The target is the UPF0125 protein DEX10_04355, from unclassified Betaproteobacteria.

Target sequence: MLNEGIVNGQIKIYVAWAEGAAVREAEILIPRGTSIGQLRDSPIFQACVPPEIRALAAGLGVWGRVRSESYPLRPRDRVEIYQPLKADPKEQRRRRAR

Starting minibinder sequence: MLDEKYEEAYEIVIASYAAFKGISPEEALRRLLAGEDEQLQAAARNQIEDAERGEPLSPADDYRLGSGPELRRARREYRRILRRARRRQ

Computed backbone of the complex, before any changes:
């Protein structure tokens, strides 16, 4: 048993994504020193994030900022799974106008 | 108010928080200044540390996140709030 409570050498982070209009957030533990790219490729990320969300992902970021694969994650980082804008919001609004 | 040296880093974290929570950037700013949300405090601190390390800002303006306003819109609204506050000073 590790000496920092239940788990030693790990940090708590959050993973957030949209399912339709709703936002999901998962809390996971990952090894200290994990990069955002390593997280993306990890079994815990793949188990936590639905396959359809992973298939739609256009990028990963932290608190509104797109991050490179080498970005080191810190305790309480919220990793965000971004989806592409399907069309220019102004164009979509125009198409829906009566 | 907030350190102007880090204005854009604050703008991005406040807008992202507001968009994700479904609240106005004004309310998100109020929570940050009041110290009412430990997650927001930590997020802002980490963003400032990244700026000090020279990390590029790289805002996620062209992506969707959550059910709230798009990040780009939330950032514009926050900048409007700052402009109004500065005119009163």
């Amino acid at each position: 048993m590790l000496n920092e409570g239940i788990v030693n050498g790990q940090i708590k982070i959050y993973v957030a994504w949209a399912e339709g209009a709703a936002v999901r957030e998962a809390e996971i533990l990952i090894p200290r020193g994990t990069s955002i790219g390593q997280l993306r490729d990890s079994p815990i990320f793949q188990a936590c994030v639905p396959p359809e969300i992973r298939a739609l992902a256009a990028g990963l970021g932290v608190w509104g900022r797109v991050r490179s694969e080498s970005y080191p994650l810190r305790p309480r980082d919220r990793v965000e799974i971004y989806q592409p804008l399907k069309a220019d919001p102004k164009e979509q609004r125009r198409r829906r106008a009566r | 108010m907030l350190d102007e040296k880090y204005e854009e880093a604050y703008e991005i974290v406040i807008a992202s928080y507001a968009a994700f929570k479904g609240i106005s950037p004004e309310e998100a700013l109020r929570r940050l200044l009041a110290g009412e949300d430990e997650q927001l405090q930590a997020a802002a601190r980490n963003q400032i540390e990244d700026a000090e390390r020279g990390e590029p800002l790289s805002p996620a303006d062209d992506y969707r996140l959550g059910s709230g306003p798009e990040l780009r819109r939330a950032r514009r609204e926050y900048r409007r709030i700052l402009r109004r506050a500065r005119r009163r000073q």

All structures and outcomes here are computed, not measured, with each effect judged by comparing modelled interfaces.

With the starting design as the reference, what happens when the binder takes I12V in helix 1 and R64Q in the loop after helix 3?

Prediction: The mutant ranks about the same and is not kept. Valine touches target G64 and R65 as isoleucine does. Q64 retains the backbone hydrogen bond with target Q83 and the contact with L85, adding a bond to the K86 backbone. A backbone pairing needs no particular side chain, which may explain the tolerance.

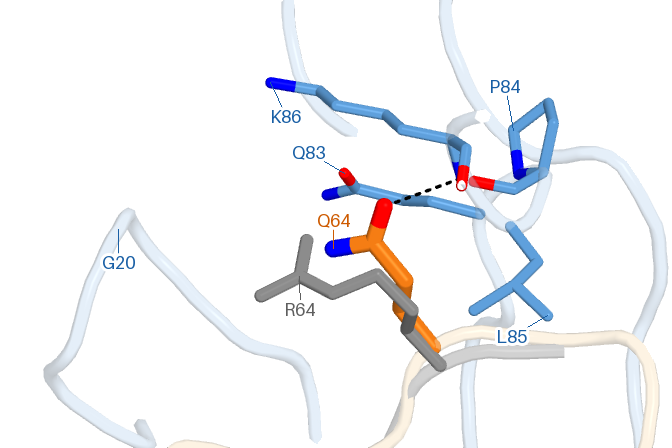
R64Q beside target Q83, L85 and K86, with the old side chain gray, the new one orange and target residues blue. The close-ups each come from a single predicted structure, whose polar contacts are dashed; the text follows the consensus of the predictions, so the two can differ.

How does the binder fare with F20L in helix 1 and S58G in the loop?

Prediction: It is predicted to bind worse, so the reference stands. The smaller L20 still reaches target V23 and R78, but not A16. Binder G58 loses serine's backbone pairing with target V66, perhaps because glycine loosens the loop. Either loss could be responsible.

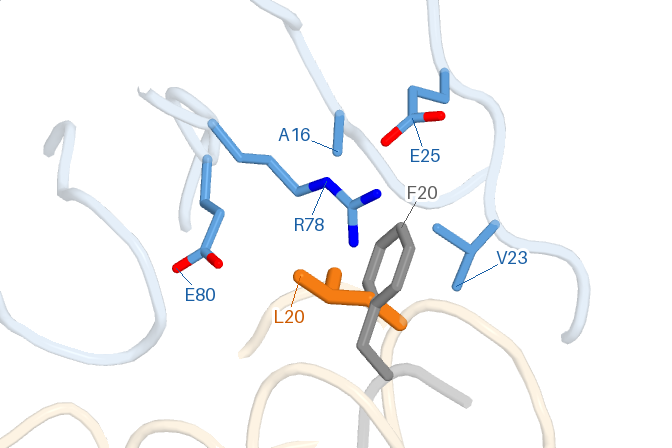
F20L near target A16, V23 and R78.

What is the effect of A43V in helix 3 together with P59H in the loop?

Prediction: This mutant ranks worse and is dropped. Binder position 43 still meets target W63, and position 59 only grazes the target with either residue. However, binder S16 loses its hydrogen bonds to target G64 and E80, bonding to the W63 backbone instead. The branched valine may crowd this region, though removing proline could also matter.

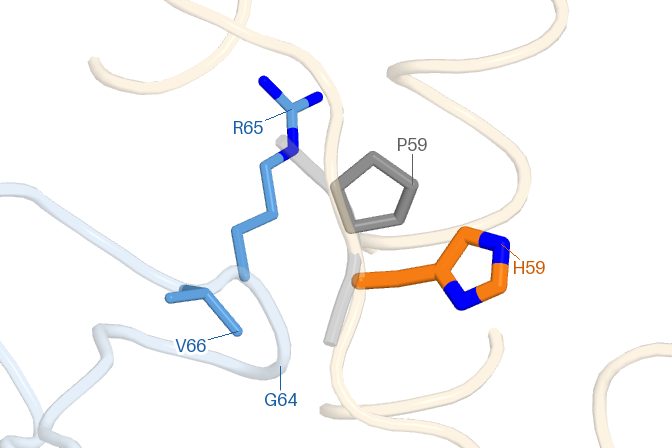
P59H alongside target G64, R65 and V66.

Suppose helix 3 takes N46E and the loop takes Y63I. How does the mutant compare?

Prediction: By the model, it is about as likely to bind, and the reference is unchanged. Binder E46 trades a hydrogen bond to target D77 for a like-charge encounter, and I63 gives up tyrosine's contacts with target A58, V66 and Y82. The binder also shifts, letting its G66 pair backbones with target Q83, which may offset the losses.

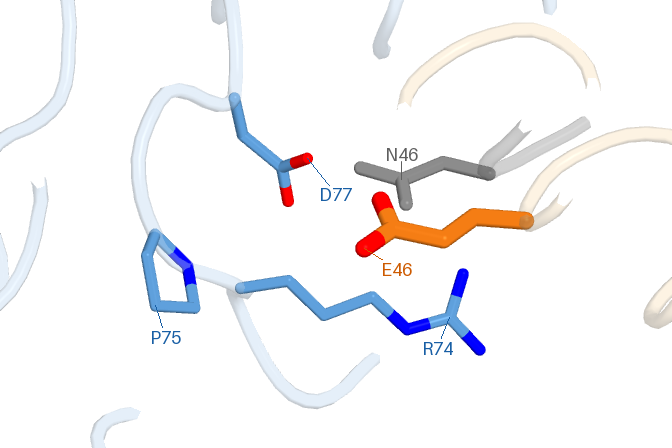
N46E near target R74, P75 and D77.

What follows from the loop mutations A60I and E70Q?

Prediction: Modelled binding is far worse, and neither is kept. Binder A60 rests against target Y82 and pairs backbones with G64. Isoleucine touches both but loses that bond, and the pairing of binder S58 with target V66 also goes. Q70 forfeits only a faint touch on target L85, so a poor fit at 60 seems the likelier cause.

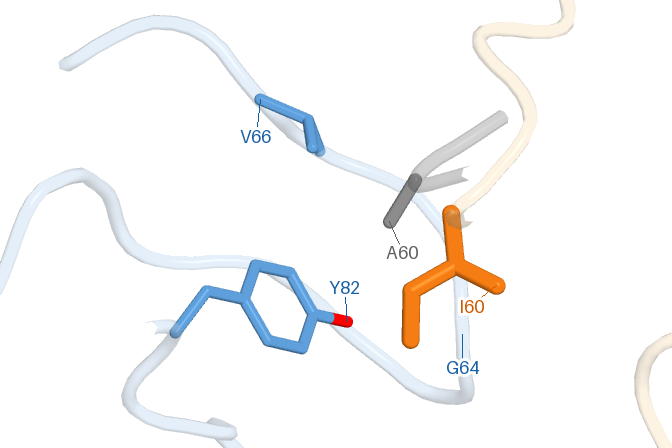
A60I among target G64, V66 and Y82.

How about E70F and L71F, where the loop meets helix 4?

Prediction: The pair ranks better and becomes the reference. Binder F71 lies against target G64, as leucine did, while F70 makes no lasting contact. Elsewhere, binder D50 gains a salt bridge to target R65 and binder E38 loses one to R76. A flat ring may cover the glycine backbone well, but the contacts do not settle which mutation helps.

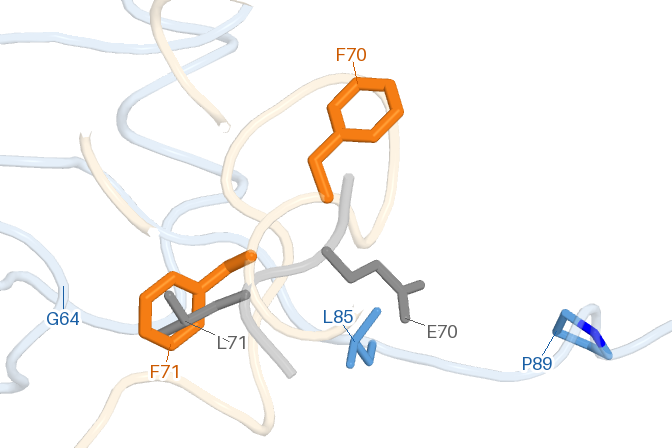
E70F and L71F with target G64, L85 and P89.

On this reference, what do L57A and A60I in the loop do?

Prediction: The mutant is far less likely to bind, by the model, and is set aside. Binder A57 touches target R65 and R67 but loses the backbone bond to R65, as does its neighbour P56. Binder E55 loses its salt bridge to R67. This time I60 keeps its bond with target G64, so breaking that bond cannot explain both isoleucine results. Its bulk may disturb the surrounding loop.

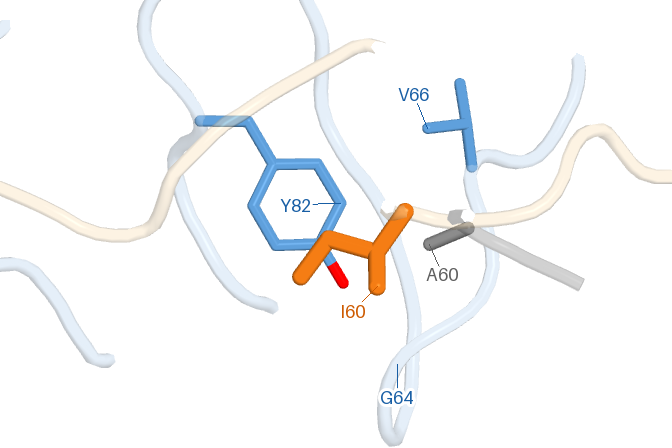
A60I shown with target G64, V66 and Y82.

Where does a mutant with A60Y in the loop and R72M in helix 4 rank?

Prediction: It ranks far worse, leaving the reference in place. Binder Y60 touches target Y82 but no longer pairs with G64, and binder S16 also loses its bond to that glycine. R72 only brushes target L85, so suspicion again falls on position 60, where a large ring probably has too little room.

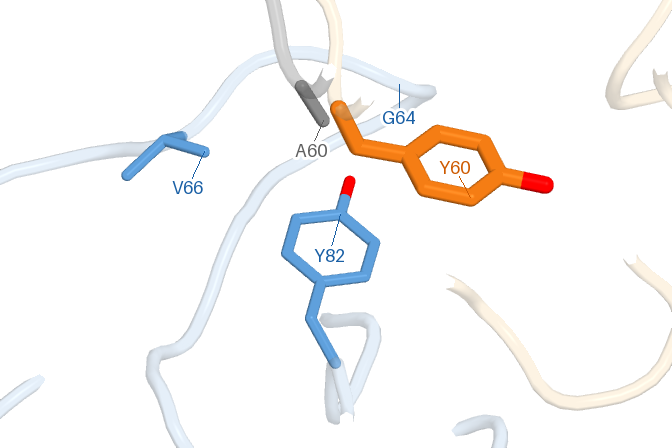
A60Y next to target G64, V66 and Y82.

What if the loop carries A60S and Y63F?

Prediction: The binder is predicted to bind far worse, and both are discarded. F63 preserves tyrosine's contacts with target A58, V66 and Y82. S60 loses its hold on target G64 and Y82, and binder S58 unpairs from V66. Serine is small, so bulk is an incomplete explanation. Position 60 appears to need a side chain both small and nonpolar, although it is never mutated alone.

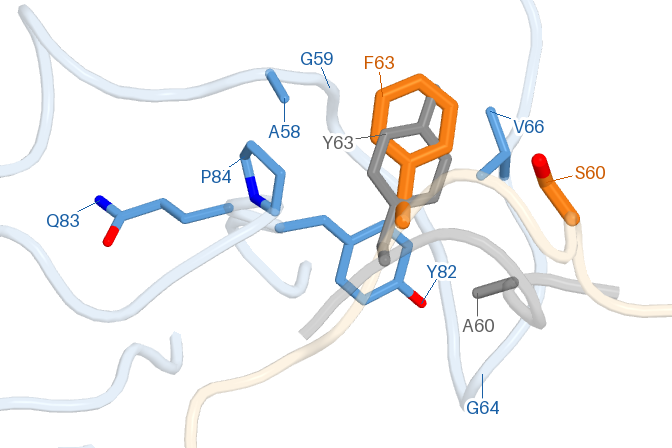
Y63F and A60S with target A58, G64, V66 and Y82.

How do Y17E in helix 1 and R64K in the loop affect the design?

Prediction: They make it more likely to bind, by the model, and are carried forward. Binder E17 stays against target W63 and adds a salt bridge to R78, while binder L40 now reaches W63 too. K64 keeps the backbone pairing with target Q83 but loses another hydrogen bond to it. The new charge pair is the more plausible source of the gain, since glutamate can lay its carbon stem on the ring and offer its tip to arginine.

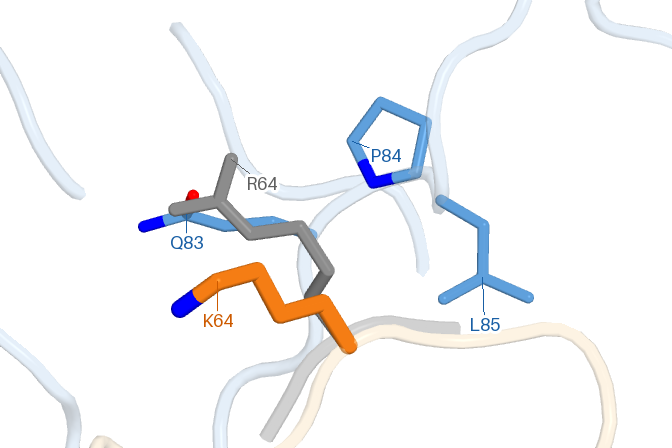
R64K beside target Q83, P84 and L85.

What comes of placing Q39E and A43F in helix 3?

Prediction: The result ranks far worse and is not adopted. Binder E39 gains a hydrogen bond to target Y14 and a salt bridge to R76. F43 still touches target W63, but binder E17 loses contact with that tryptophan and Q47 loses its bond to the W63 backbone. As with valine, enlarging A43 may displace neighbours around the ring.

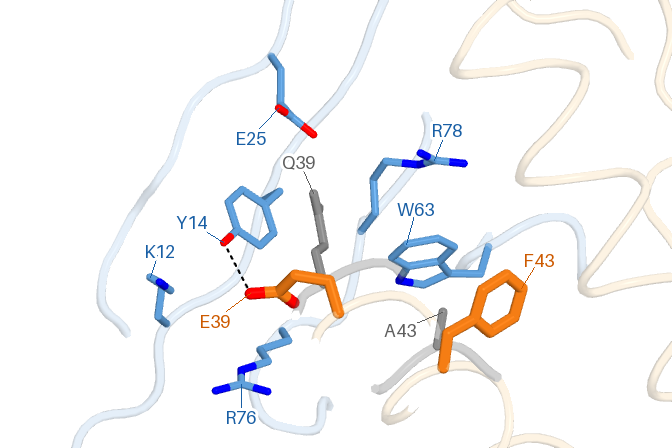
Q39E and A43F near target Y14, W63 and R76.

How does the design respond to L40N in helix 3 and P56W in the loop?

Prediction: Its predicted binding is far worse, so the reference holds. Binder N40 remains against target W63, but puts a polar amide where leucine offered a hydrophobic surface. W56 loses proline's backbone bond to target R65 and finds no stable replacement, and binder D50 loses its bridge to R65. Poorer packing and a reshaped loop are both plausible causes.

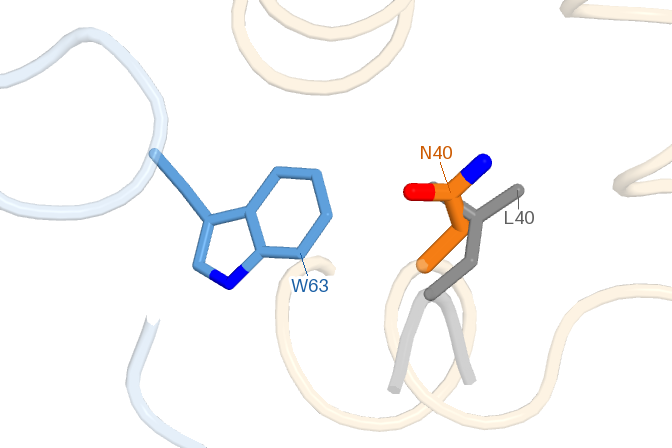
L40N beside target W63.

What happens with E17M in helix 1 and F71L in helix 4?

Prediction: The mutant ranks worse and is passed over. Binder M17 touches target W63 but, being uncharged, cannot form the salt bridge to R78. L71 still meets target G64. The contacts of binder L40 with W63 and D50 with R65 disappear. This fits a useful role for E17, though losing the ring at 71 may contribute.

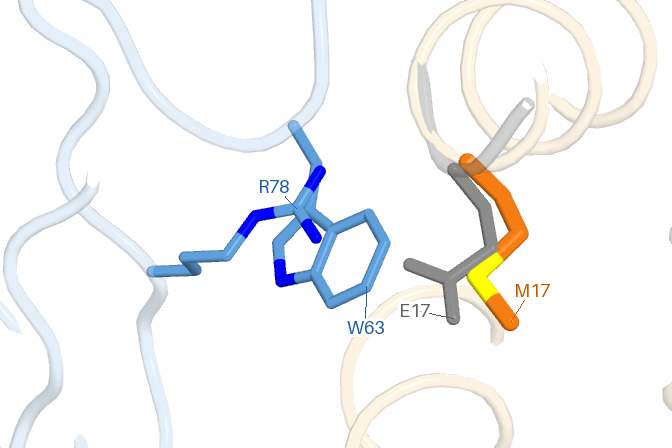
E17M with target W63 and R78.

What is the effect of E36D, in the loop before helix 3, combined with Q47N within that helix?

Prediction: This mutant is predicted to bind better and takes over as the reference. Binder position 36 has no persistent target contact with either acid. N47 still touches and hydrogen-bonds to target R65 but drops glutamine's bond to the W63 backbone, while binder D50 now also lies against R65. These modest changes do not clearly explain the gain.

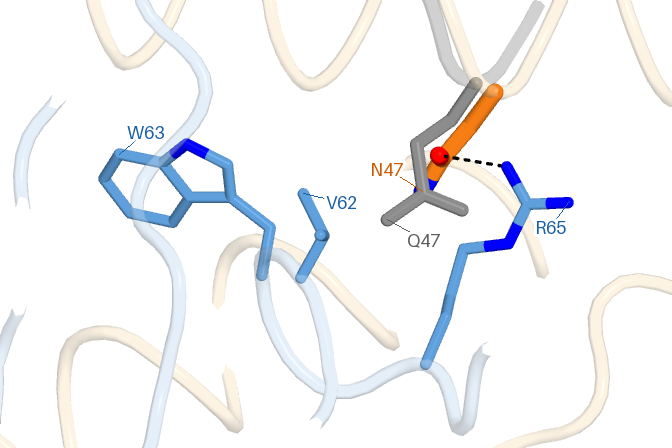
Q47N near target V62, W63 and R65.

How do Q39L and N47Q, both in helix 3, compare with that reference?

Prediction: They leave the ranking about level and are not retained. Binder L39 keeps the contacts with target Y14 and W63 and adds R76. Q47 recovers its bond to the W63 backbone, while binder D50 stops leaning on target R65. The mutations may each be neutral or may cancel, so N47 cannot be given sole credit for the preceding gain.

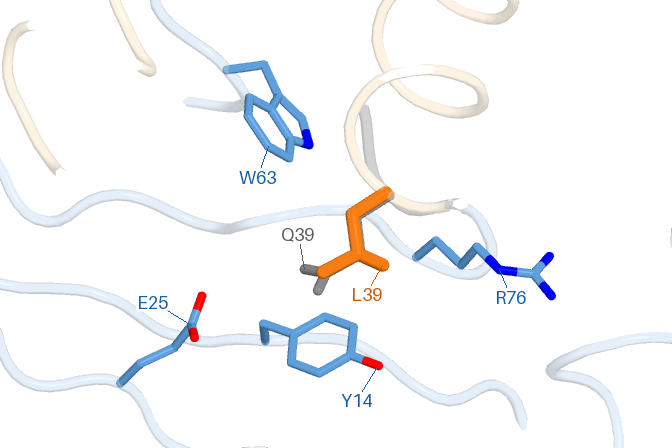
Q39L among target Y14, W63 and R76.

What if helix 3 takes D50G and the following loop takes L57Q?

Prediction: Binding becomes less likely, by the model, and the reference stays. Binder D50 forms salt bridges with target R65, R67 and R74, none of which glycine can make. Q57 also loses leucine's backbone bond to R65. Removing an acid from this positive patch is a likely cost, although the loop mutation may share the blame.

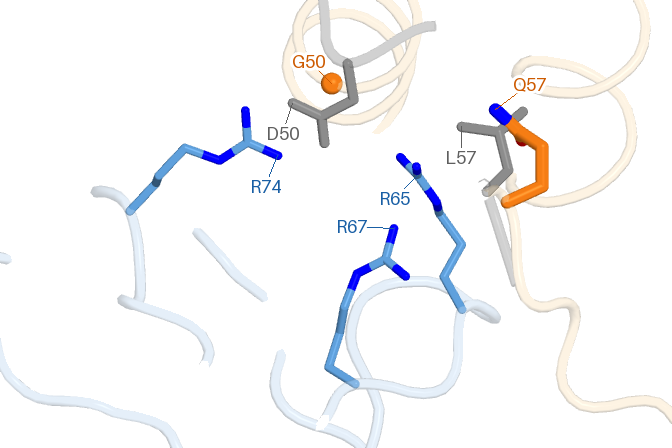
D50G and L57Q with target R65, R67 and R74.

Where do E17Y in helix 1 and L57P in the loop leave the binder?

Prediction: It ranks worse, and neither mutation is kept. Binder P57 preserves the backbone bond to target R65, though N47 loses its own bond there. Y17 touches target W63 but lacks the bridge to R78, and binder L40 leaves W63. The resemblance to the methionine mutant again suggests that the charge at 17 matters.

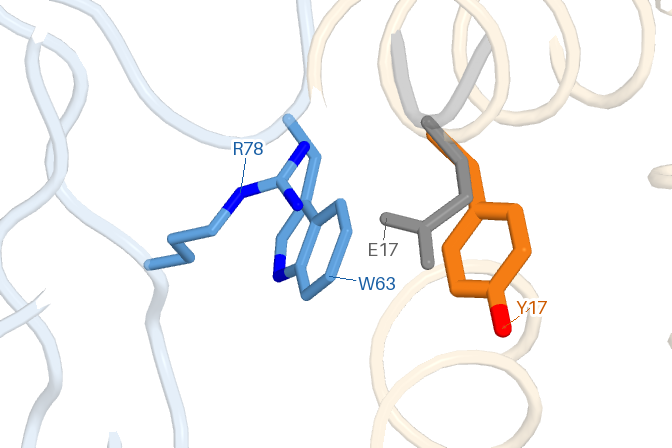
E17Y beside target W63 and R78.

What results from N46L in helix 3 and L65M in the loop?

Prediction: The mutant is predicted to bind worse and does not replace the reference. Binder L46 still meets target R74, and M65 still meets Y82, so the direct contacts offer little explanation. Further away, binder F20 parts from target Y82 and L40 from W63, which may reflect a looser overall fit.

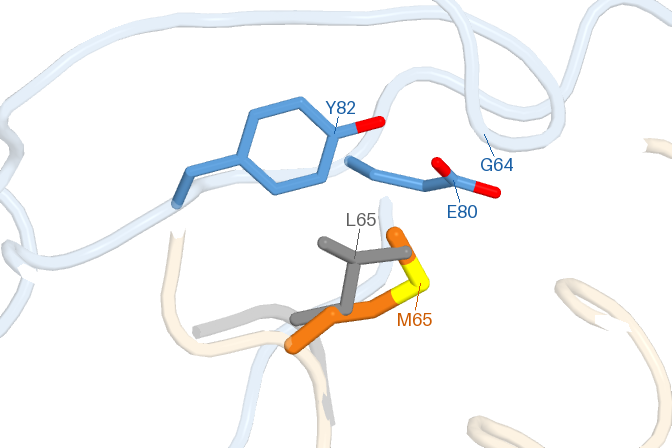
L65M near target G64, E80 and Y82.

The best design overall carries Y17E, E36D, Q47N, R64K, E70F and L71F. It ranks far better than the start, and its interface is predicted with confidence.

Its sequence: MLDEKYEEAYEIVIASEAAFKGISPEEALRRLLAGDDEQLQAAARNNIEDAERGEPLSPADDYKLGSGPFFRRARREYRRILRRARRRQ

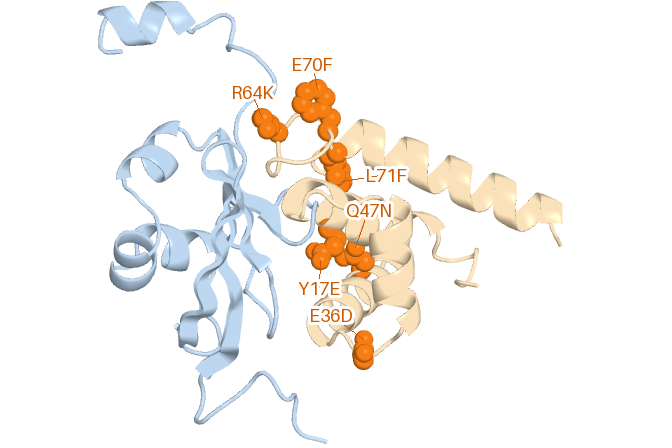
The whole final complex, with the target pale blue, the binder pale orange and side chains that differ from the start as orange spheres.

The predictions favor a binder that lays its loop backbone along target G64, R65 and V66, using binder P56, L57, S58 and A60. Alanine at 60 is the clearest preference, as every mutant with isoleucine, tyrosine or serine there ranks far worse. Mutants that alter positions 56 to 59 also fall behind. Binder position 64 is more forgiving, pairing with target Q83 as arginine, glutamine or lysine. Hydrophobic side chains complete this region, with binder F20, Y63 and L65 on target Y82 and F71 on G64.

Around target W63, the predictions favor a small A43 and a hydrophobic L40 on the binder, with S16 supplying nearby hydrogen bonds. They also favor acids facing the target's arginines, especially binder E17 at R78 and D50 among R65, R67 and R74. Because the mutations come in pairs, each preference remains an inference. Taken together, the modelled results advise against replacing A60, enlarging A43, disturbing the loop's backbone bonds or removing those acids.